# Side-chain swaps in a nanobody modelled against the E. coli YnfC family lipoprotein

Target, YnfC family lipoprotein from Escherichia coli: KLAASPTTKSNDKTLSVSATPSTDPIKKLDYTAVTLLNNQRVGNVKQSCEYDSHANPVDCQLIIVDEGVKPAVERVYTIKNTIDYY

Starting nanobody (VHH): EVQLVESGGGLVQAGDSLRLSCTASGRTSKILAMAWFRQAPGKEREFVSVIHWATGNTDYADSVRGRFSISADSAKNTVYLQMNSLKPEDTAVYYCAVERRRTPYSRRYPEAYDHWGQGTQVTVSS

Backbone model:
Amino acid sequence: KLAASPTTKSNDKTLSVSATPSTDPIKKLDYTAVTLLNNQRVGNVKQSCEYDSHANPVDCQLIIVDEGVKPAVERVYTIKNTIDYY
Amino acid sequence: EVQLVESGGGLVQAGDSLRLSCTASGRTSKILAMAWFRQAPGKEREFVSVIHWATGNTDYADSVRGRFSISADSAKNTVYLQMNSLKPEDTAVYYCAVERRRTPYSRRYPEAYDHWGQGTQVTVSS
């Protein structure tokens, strides 16, 4: 059902995204991804989270890099979850 | 937390070269940038150089551009500062800094950085 590396074509251009999840079974939301335009790397993404003692993500950082411009530009996003267990 | 250890400082003659290193340990999974600052006696801490961890982009203070080169070994969580053509004006304590959380401050400002090393003395005699 899920495509591992979706590809889009338009006017002889190929855009693909390849995502690699973490191999650590606790780090379920951690991943990296690369974006290729005509097989040239034009971007990448890295998400890293902290996980609490119940293996739930509580503090995630997403770094998106646009490598299609010079110099490359990064954008950093943070998502923080407060989880109460009763 | 993150710990930073600098090394490579020393006493040298004008015109000499030195290479500083700074290794990050502990919680290193969220490094955004690593930088060098320096502080001469009686002066405020000033920006020297920064390397952006995700992009490899570098930036330098005008006073060191062309003479100093920053680089990183991300596998070792280590940043280096190659200092060539040293001048007596470069005499200072050199501090390593790391940014783990993005702030509204430019990376040229000390306020952008979350953690600092203890510093290493560089002395350049004429």
């Amino acid at each position: 059902k899920l495509a591992a590396s979706p590809t889009t074509k338009s006017n002889d251009k190929t855009l693909s995204v390849s995502a690699t999840p973490s191999t650590d079974p606790i780090k379920k939301l951690d991943y990296t991804a690369v974006t290729l335009l005509n097989n040239q790397r034009v971007g990448n993404v890295k998400q890293s989270c902290e996980y609490d003692s119940h293996a739930n993500p509580v503090d995630c950082q997403l770094i998106i890099v646009d490598e299609g411009v010079k110099p490359a530009v990064e954008r950093v996003y943070t998502i923080k979850n407060t989880i109460d267990y009763y | 937390e993150v710990q930073l250890v600098e090394s490579g400082g020393g006493l040298v003659q004008a015109g000499d070269s030195l290479r500083l290193s700074c290794t990050a340990s502990g919680r290193t999974s969220k490094i955004l940038a690593m930088a060098w600052f320096r502080q001469a006696p009686g002066k405020e801490r000033e920006f020297v150089s920064v390397i952006h961890w995700a992009t490899g982009n570098t930036d330098y203070a005008d006073s060191v551009r062309g003479r100093f080169s920053i680089s990183a070994d991300s596998a070792k969580n280590t940043v280096y500062l190659q200092m060539n053509s040293l001048k007596p004006e470069d005499t200072a304590v050199y501090y390593c800094a790391v940014e783990r959380r993005r702030t509204p401050y430019s990376r040229r400002y000390p306020e952008a950085y979350d953690h600092w090393g203890q510093g290493t003395q560089v002395t350049v005699s004429s």

The site lies mostly on the target's β-strands. It combines a small hydrophobic patch (Ile63, Val65, Val76) with acidic residues (Glu50, Asp59, Glu74), basic ones (Arg41, Lys46, Lys80) and neutral polar ones (Asn44, Ser48, Gln61). Numbering is sequential along each chain, with no antibody scheme applied.

In the starting nanobody, CDR1 forms salt bridges from Arg27 to target Glu50 and from Lys30 to Asp59, while Leu32 rests on Ile63 and Val76. CDR2 reaches target Val65 and Ala72 through Thr55 and Asn57. In CDR3, the backbone of Arg100 hydrogen-bonds to target Gln61, Arg101 pairs with Asp59, Arg102 lies against Val76 and Arg107 pairs with Glu74.

All structures here are computed, and every verdict on binding is a prediction drawn from a modelled interface rather than a measurement. Each variant is built on and compared with the current lead, initially the starting nanobody.

## L32F

L32F in CDR1 gives a predicted loss. The nanobody's Leu32 sits on target Ile63 and Val76, whereas the Phe32 variant cannot be placed on the target with confidence. Both side chains are hydrophobic, so the likely difficulty is the size and flat shape of the ring. The swap is dropped.

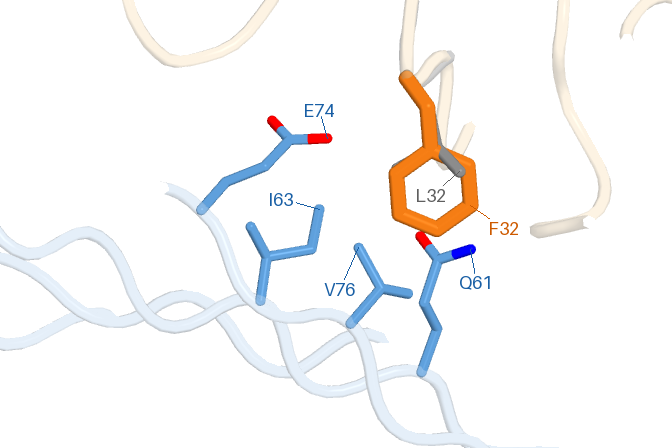
L32F laid onto the earlier design's pose near target Gln61, Ile63, Glu74 and Val76, with the old side chain gray, the new one orange and target residues blue. In every panel, a dashed line is a polar contact in that particular model; the text follows the consensus of the predictions, so the two can differ.

## R101H

R101H in CDR3 is predicted to be harmless but brings no gain. The salt bridge from Arg101 to target Asp59 disappears, and His101 finds no lasting partner, while the nanobody's Leu32 adds contact with Gln61. The bridge appears dispensable, perhaps because Lys30 also pairs with Asp59. The starting nanobody remains the current lead.

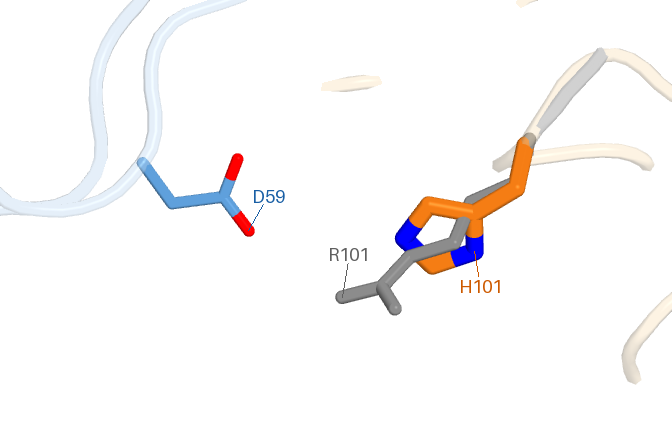
R101H beside target Asp59.

## N57R

For N57R in CDR2, the predicted effect is negative. Asn57 hydrogen-bonds to the backbone of target Ala72, and with arginine there the complex has no reliable model. A long, charged side chain may fit poorly where a short amide meets the main chain. Asn57 is retained.

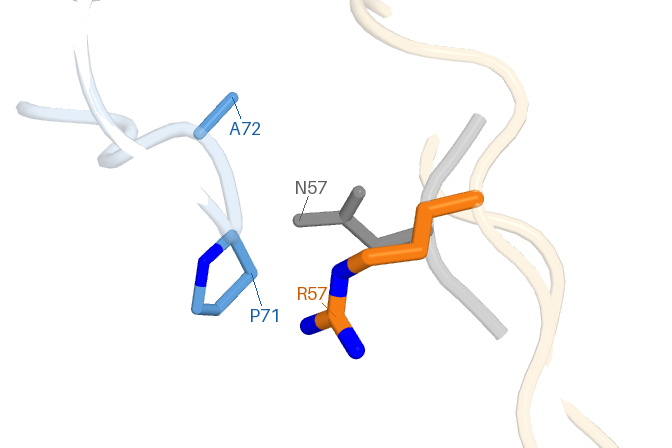
N57R near target Pro71 and Ala72.

## K30H

A predicted gain follows K30H in CDR1. Lys30 forms a salt bridge with target Asp59, hydrogen-bonds to its backbone and leans on Gln61. His30 keeps the Gln61 contact but turns to Ser48, packing against it and hydrogen-bonding to both its side chain and its backbone. The nanobody's Leu32 also reaches Gln61.

A compact ring that can donate and accept hydrogen bonds plausibly suits this polar surface better than a flexible lysine, even at the cost of a charge pair. This variant becomes the current lead.

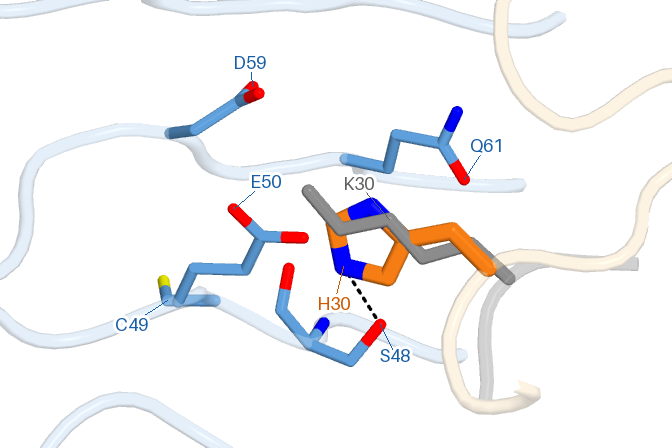
K30H with target Ser48, Cys49, Glu50, Asp59 and Gln61.

## L32E/N57G

L32E/N57G produces a large predicted loss. In the current lead, Leu32 contacts target Gln61, Ile63 and Val76, and Asn57 bonds to the Ala72 backbone; the variant has no dependable binding orientation. Glutamate puts a charge against hydrophobic residues, and glycine removes the amide side chain. Either could be responsible, and neither is kept.

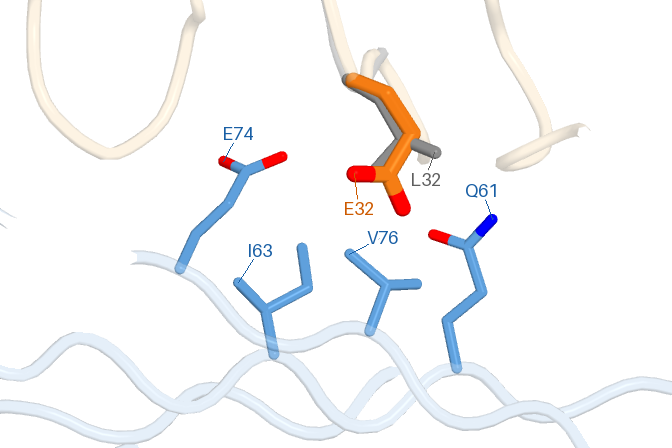
L32E laid onto the earlier design's pose, near target Gln61, Ile63, Glu74 and Val76.

## A54F/Y109V

The pair A54F/Y109V is predicted to be harmful. Ala54 in CDR2 only grazes target Ile63, Val65 and Glu74, whereas Phe54 spreads across Asn44, Val45, Lys46, Ile63 and Val65. The neighbouring Thr55 loses contact with target Ala72. Position 109 in CDR3 has no consistent target contact as either tyrosine or valine.

The added packing does not explain the outcome. The ring may displace CDR2, or Tyr109 may help support the nanobody's own loop. Both swaps are discarded.

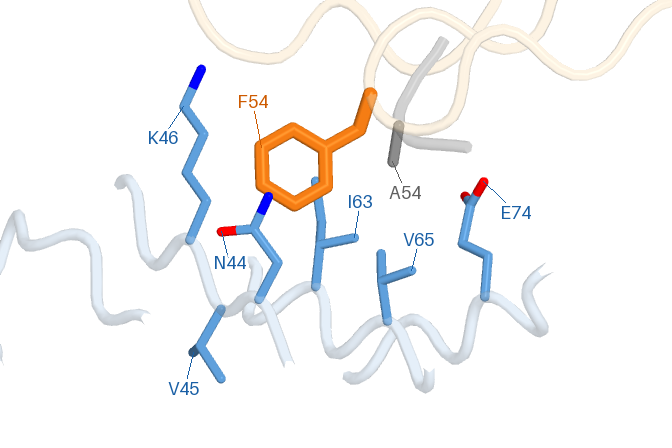
A54F among target Asn44, Val45, Lys46, Ile63, Val65 and Glu74.

## S29E/R100I

With S29E/R100I, the predicted effect is strongly negative. In the current lead, Ser29 in CDR1 has no stable partner, while Arg100 in CDR3 forms a salt bridge with target Glu50 and a backbone hydrogen bond to Gln61. No trustworthy complex emerges for the variant. Glu29 may be repelled by Glu50, and the β-branched Ile100 may constrain the loop, but their effects cannot be separated. The current lead is unchanged.

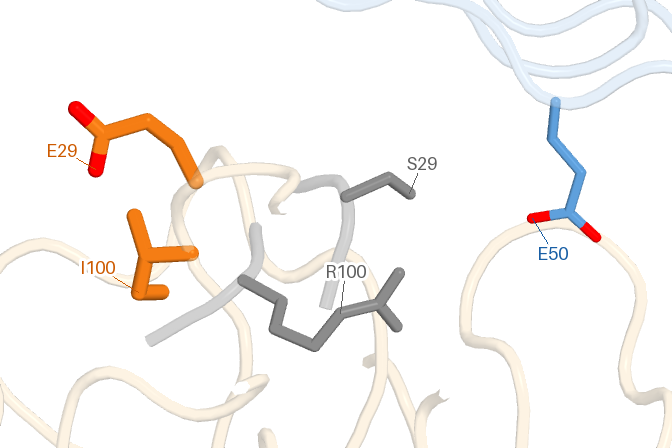
S29E and R100I near target Glu50.

## L32I

L32I brings a large predicted gain. Ile32 keeps the packing on target Ile63 and Val76, lets go of Gln61, and the nanobody shifts on the target. Its Arg27 gains a salt bridge with Asp59, and His52 in CDR2 now packs against and hydrogen-bonds to Glu74. In exchange, His30 gives up its side-chain bond and packing with target Ser48, and Thr55 leaves Ala72.

Isoleucine has the same size as leucine but branches closer to the backbone. That shape seems to let the nanobody settle into a position with better polar contacts around the patch. The variant, carrying K30H/L32I, is now the current lead.

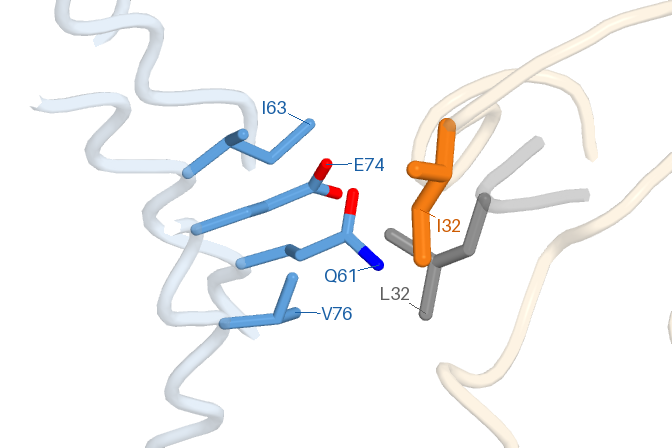
L32I with target Gln61, Ile63, Glu74 and Val76.

## R27G/R100F

R27G/R100F is predicted to be very harmful. Arg27 in the current lead pairs with target Glu50 and Asp59, and the Arg100 backbone bonds to Gln61. The variant's placement is too uncertain to assign contacts. Losing the charge at 27 could weaken attraction to the acidic pair, and a bulky ring at 100 could crowd the interface. Neither explanation is tested alone, and the pair is dropped.

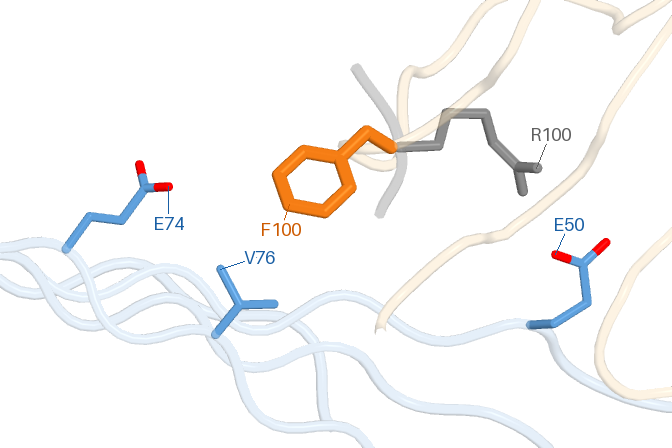
R100F near target Glu50, Glu74 and Val76.

## I32F

The result of I32F is a large predicted loss. The packing of Ile32 on target Ile63 and Val76 gives way to a complex that cannot be modelled confidently. Phenylalanine at this position has now fared poorly in two backgrounds, which supports the idea that the patch favors a medium-sized aliphatic side chain. Ile32 stays.

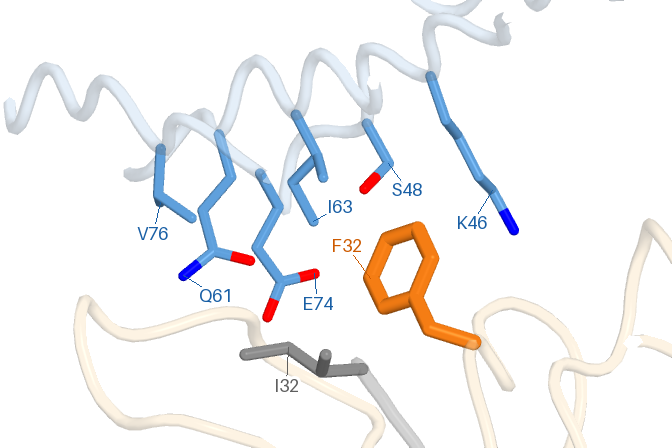
I32F with target Lys46, Ser48, Gln61, Ile63, Glu74 and Val76.

## R107K

R107K in CDR3 has a strongly negative predicted effect. Arg107 forms a salt bridge with target Glu74, which Lys107 hardly reaches. Elsewhere, the nanobody's Arg27 loses its bridge to Asp59, Ile32 leaves Ile63 and Ala54 leaves Lys46. Earlier contacts return, His30 with target Ser48 and Thr55 and Asn57 with Ala72, but do not compensate.

Positive charge alone is apparently insufficient. Arginine's longer reach and broad hydrogen-bonding tip probably help hold the whole arrangement, and Arg107 is retained.

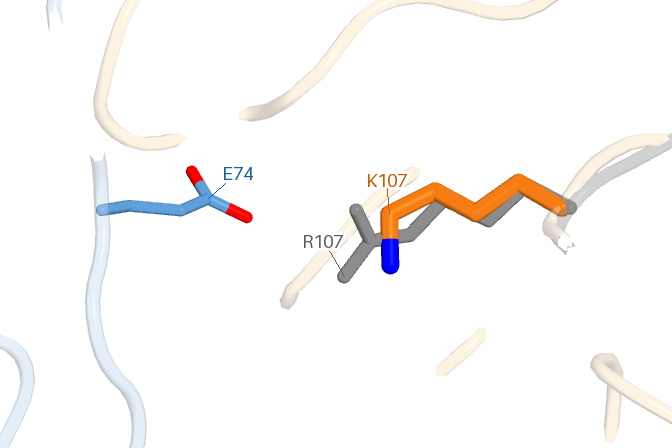
R107K beside target Glu74, with the old binder laid onto the new pose.

## H52R

A large predicted loss accompanies H52R in CDR2. His52 packs against target Glu74 and hydrogen-bonds to it, but Arg52 makes only marginal contact despite its complementary charge. The nanobody moves, pulling Ile32 off target Ile63 and Ala54 off Lys46 and Ile63, although His30 regains Ser48 and Arg100 pairs with Glu50. Arginine is probably too long for a position this close to Glu74. The swap is not kept.

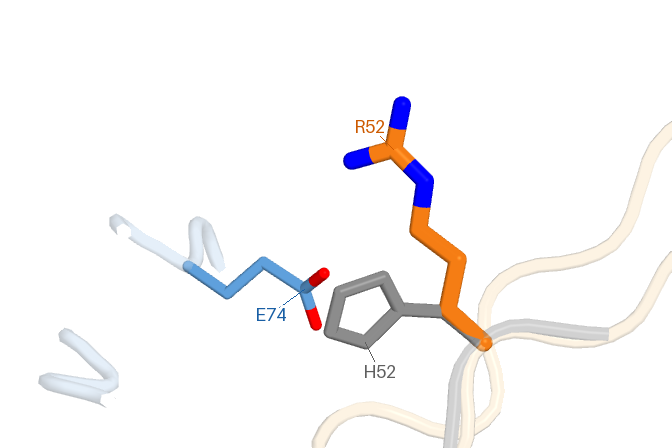
H52R beside target Glu74, with the old binder laid onto the new pose.

## S29N/H52S

For S29N/H52S, the predicted effect is negative. Ser29 in the current lead hydrogen-bonds to target Glu50, whereas Asn29 bonds through its backbone to Ser48. Ser52 preserves a hydrogen bond to Glu74 but lacks the histidine's packing. As the nanobody shifts, His30 moves from target Cys60 toward Ser48, Ile32 trades Ile63 for Gln61, and Arg27 loses its bridge to Asp59. Either swap might drive this rearrangement, and both are set aside.

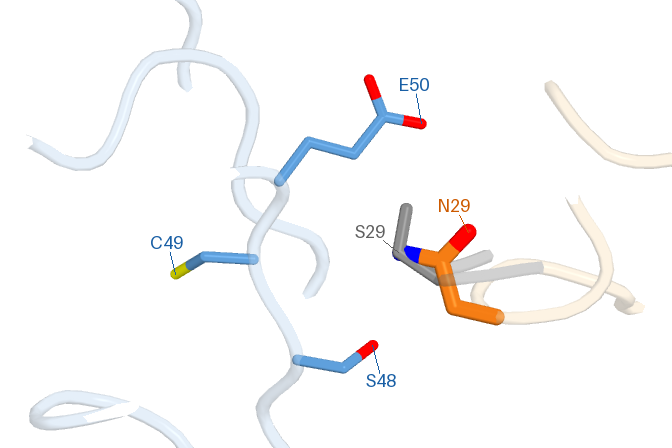
S29N with target Ser48, Cys49 and Glu50.

## R27K/T55S

R27K/T55S is predicted to be markedly harmful. Lys27 merely rests against target Glu50, without arginine's salt bridges to Glu50 and Asp59. Ser55 keeps the backbone bond to Arg41 and the contact with Val65, but loses threonine's packing on Asn44. The nanobody's His52 also stops packing on Glu74, and Arg101 comes near the like-charged target Lys80, while His30 and Ile32 pick up Ser48 and Gln61 respectively.

The lost bridges are a plausible cause, though the missing threonine methyl group may matter too. The current lead stands.

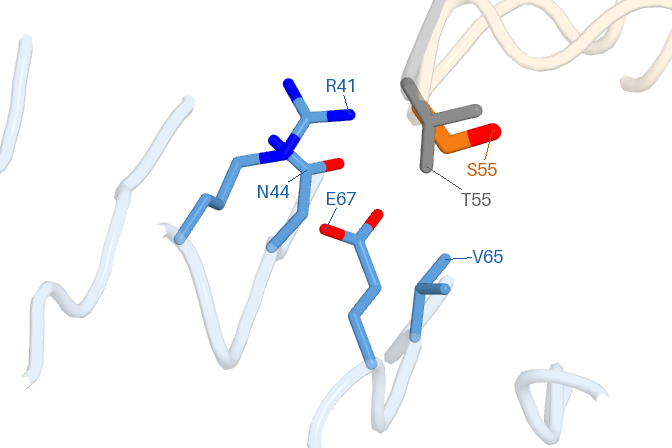
T55S with target Arg41, Asn44, Val65 and Glu67.

## E99Q/R100G

E99Q/R100G in CDR3 yields a predicted gain. Neither Glu99 nor Gln99 holds a steady target contact, and Gly100 makes the same backbone hydrogen bond to target Gln61 as Arg100. The contact changes appear in CDR1, where the Thr28 backbone now bonds to target Glu50 and Ser29 packs on Ser48. Against this, Arg27 loses its bridge to Glu50 and approaches the like-charged Lys80, His30 leaves Cys60, and Ile32 leaves Ile63.

Removing the side chain at 100 may give CDR1 room to settle, which would fit the predicted losses in the pairs containing Ile100 or Phe100. Gln99 could also contribute, so the gain belongs to both swaps together. They are carried into the current lead.

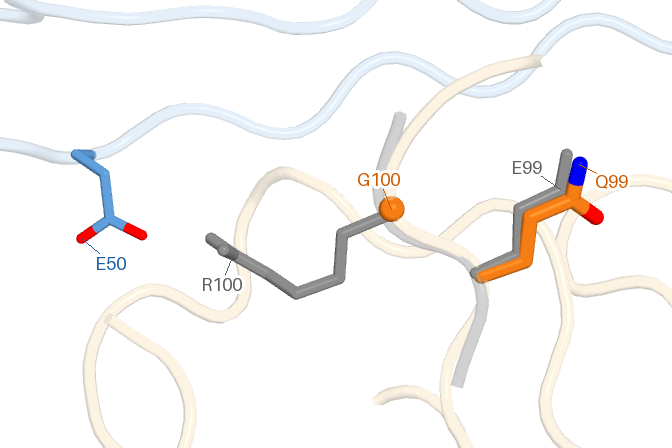
E99Q and R100G near target Glu50.

## R102S

R102S in CDR3 leaves predicted binding essentially unchanged. Arg102 lies across target Glu74 and Val76 and hydrogen-bonds to the Glu74 backbone, while Ser102 only brushes Val76. The nanobody's Ile32 regains Ile63, which may offset the missing contacts. Arginine appears not to be essential here, but the current lead keeps it.

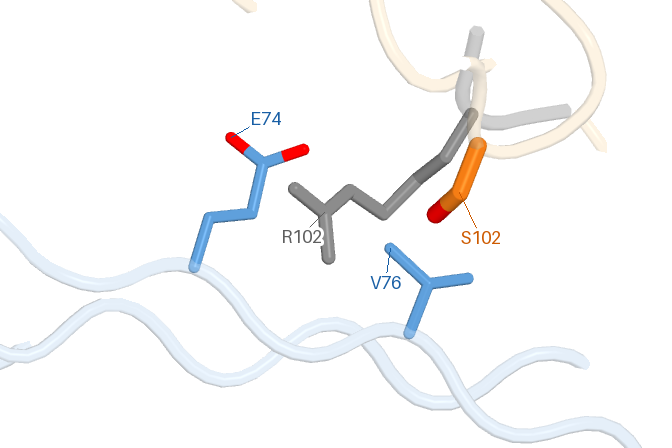
R102S with target Glu74 and Val76.

## R102D

With R102D comes a large predicted loss. In place of the Arg102 contacts with target Glu74 and Val76, there is no convincing bound arrangement. Since serine is tolerated, losing arginine is unlikely to be the cause. More probably, the new carboxylate is repelled by Glu74 and poorly accommodated beside Val76. The swap is rejected.

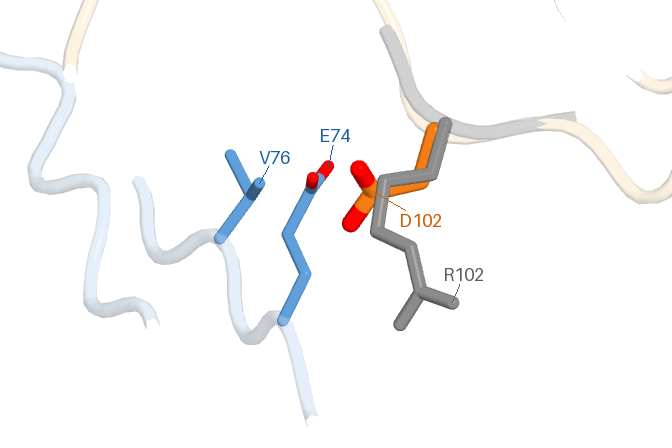
R102D laid onto the earlier design's pose, near target Glu74 and Val76.

## R107Q

The predicted effect of R107Q is severely negative. Neutral glutamine cannot reproduce the salt bridge from Arg107 to target Glu74, and the variant has no well-defined position on the target. Together with the lysine variant, this suggests that position 107 needs both the charge and the geometry of arginine. Arg107 remains.

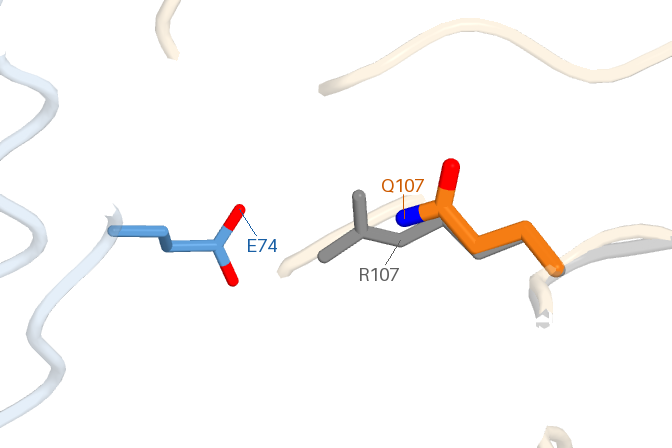
R107Q laid onto the earlier design's pose, beside target Glu74.

## The overall best design

The best design carries K30H/L32I/E99Q/R100G. Its interface is modelled with confidence, and it shows a large predicted gain over the starting nanobody.

Final sequence: EVQLVESGGGLVQAGDSLRLSCTASGRTSHIIAMAWFRQAPGKEREFVSVIHWATGNTDYADSVRGRFSISADSAKNTVYLQMNSLKPEDTAVYYCAVQGRRTPYSRRYPEAYDHWGQGTQVTVSS

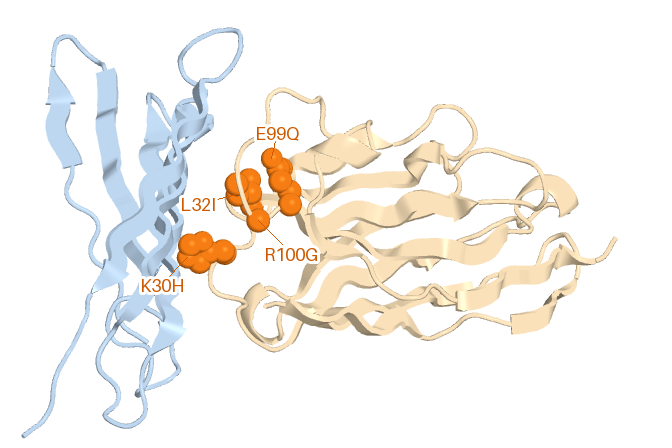
The whole final complex, with the target pale blue, the nanobody pale orange and the side chains that differ from the start as orange spheres.

## What the predictions favor against this target

At the hydrophobic patch, the predictions favor a medium-sized, β-branched side chain at nanobody position 32, with isoleucine resting on target Val76. At target Glu74, they favor a salt bridge from Arg107 and a hydrogen bond from the compact His52.

Along CDR1, the favored arrangement has Arg27 paired with target Asp59, Thr28 and Ser29 bonded to Glu50, and His30 against Asp59, Gln61 and Thr78. The backbones of Ile31 and Gly100 bond to target Gln61. In CDR2, Trp53, Ala54, Thr55 and Asn57 together cover target Arg41, Asn44, Lys46, Ile63, Val65 and Glu67. The preferences for Arg27, Ser29, Ala54, Thr55 and Gln99/Gly100 are tentative because they rest on paired swaps. Arginine seems optional at 101 and 102.

The predictions disfavor phenylalanine at 32, arginine at 52 or 57, aspartate at 102, and lysine or glutamine at 107. Paired swaps also caution against acidic residues at 29 and 32 and bulky hydrophobic ones at 54 and 100. Across this site, side chains of the right length and shape are favored over simply adding bulk or positive charge.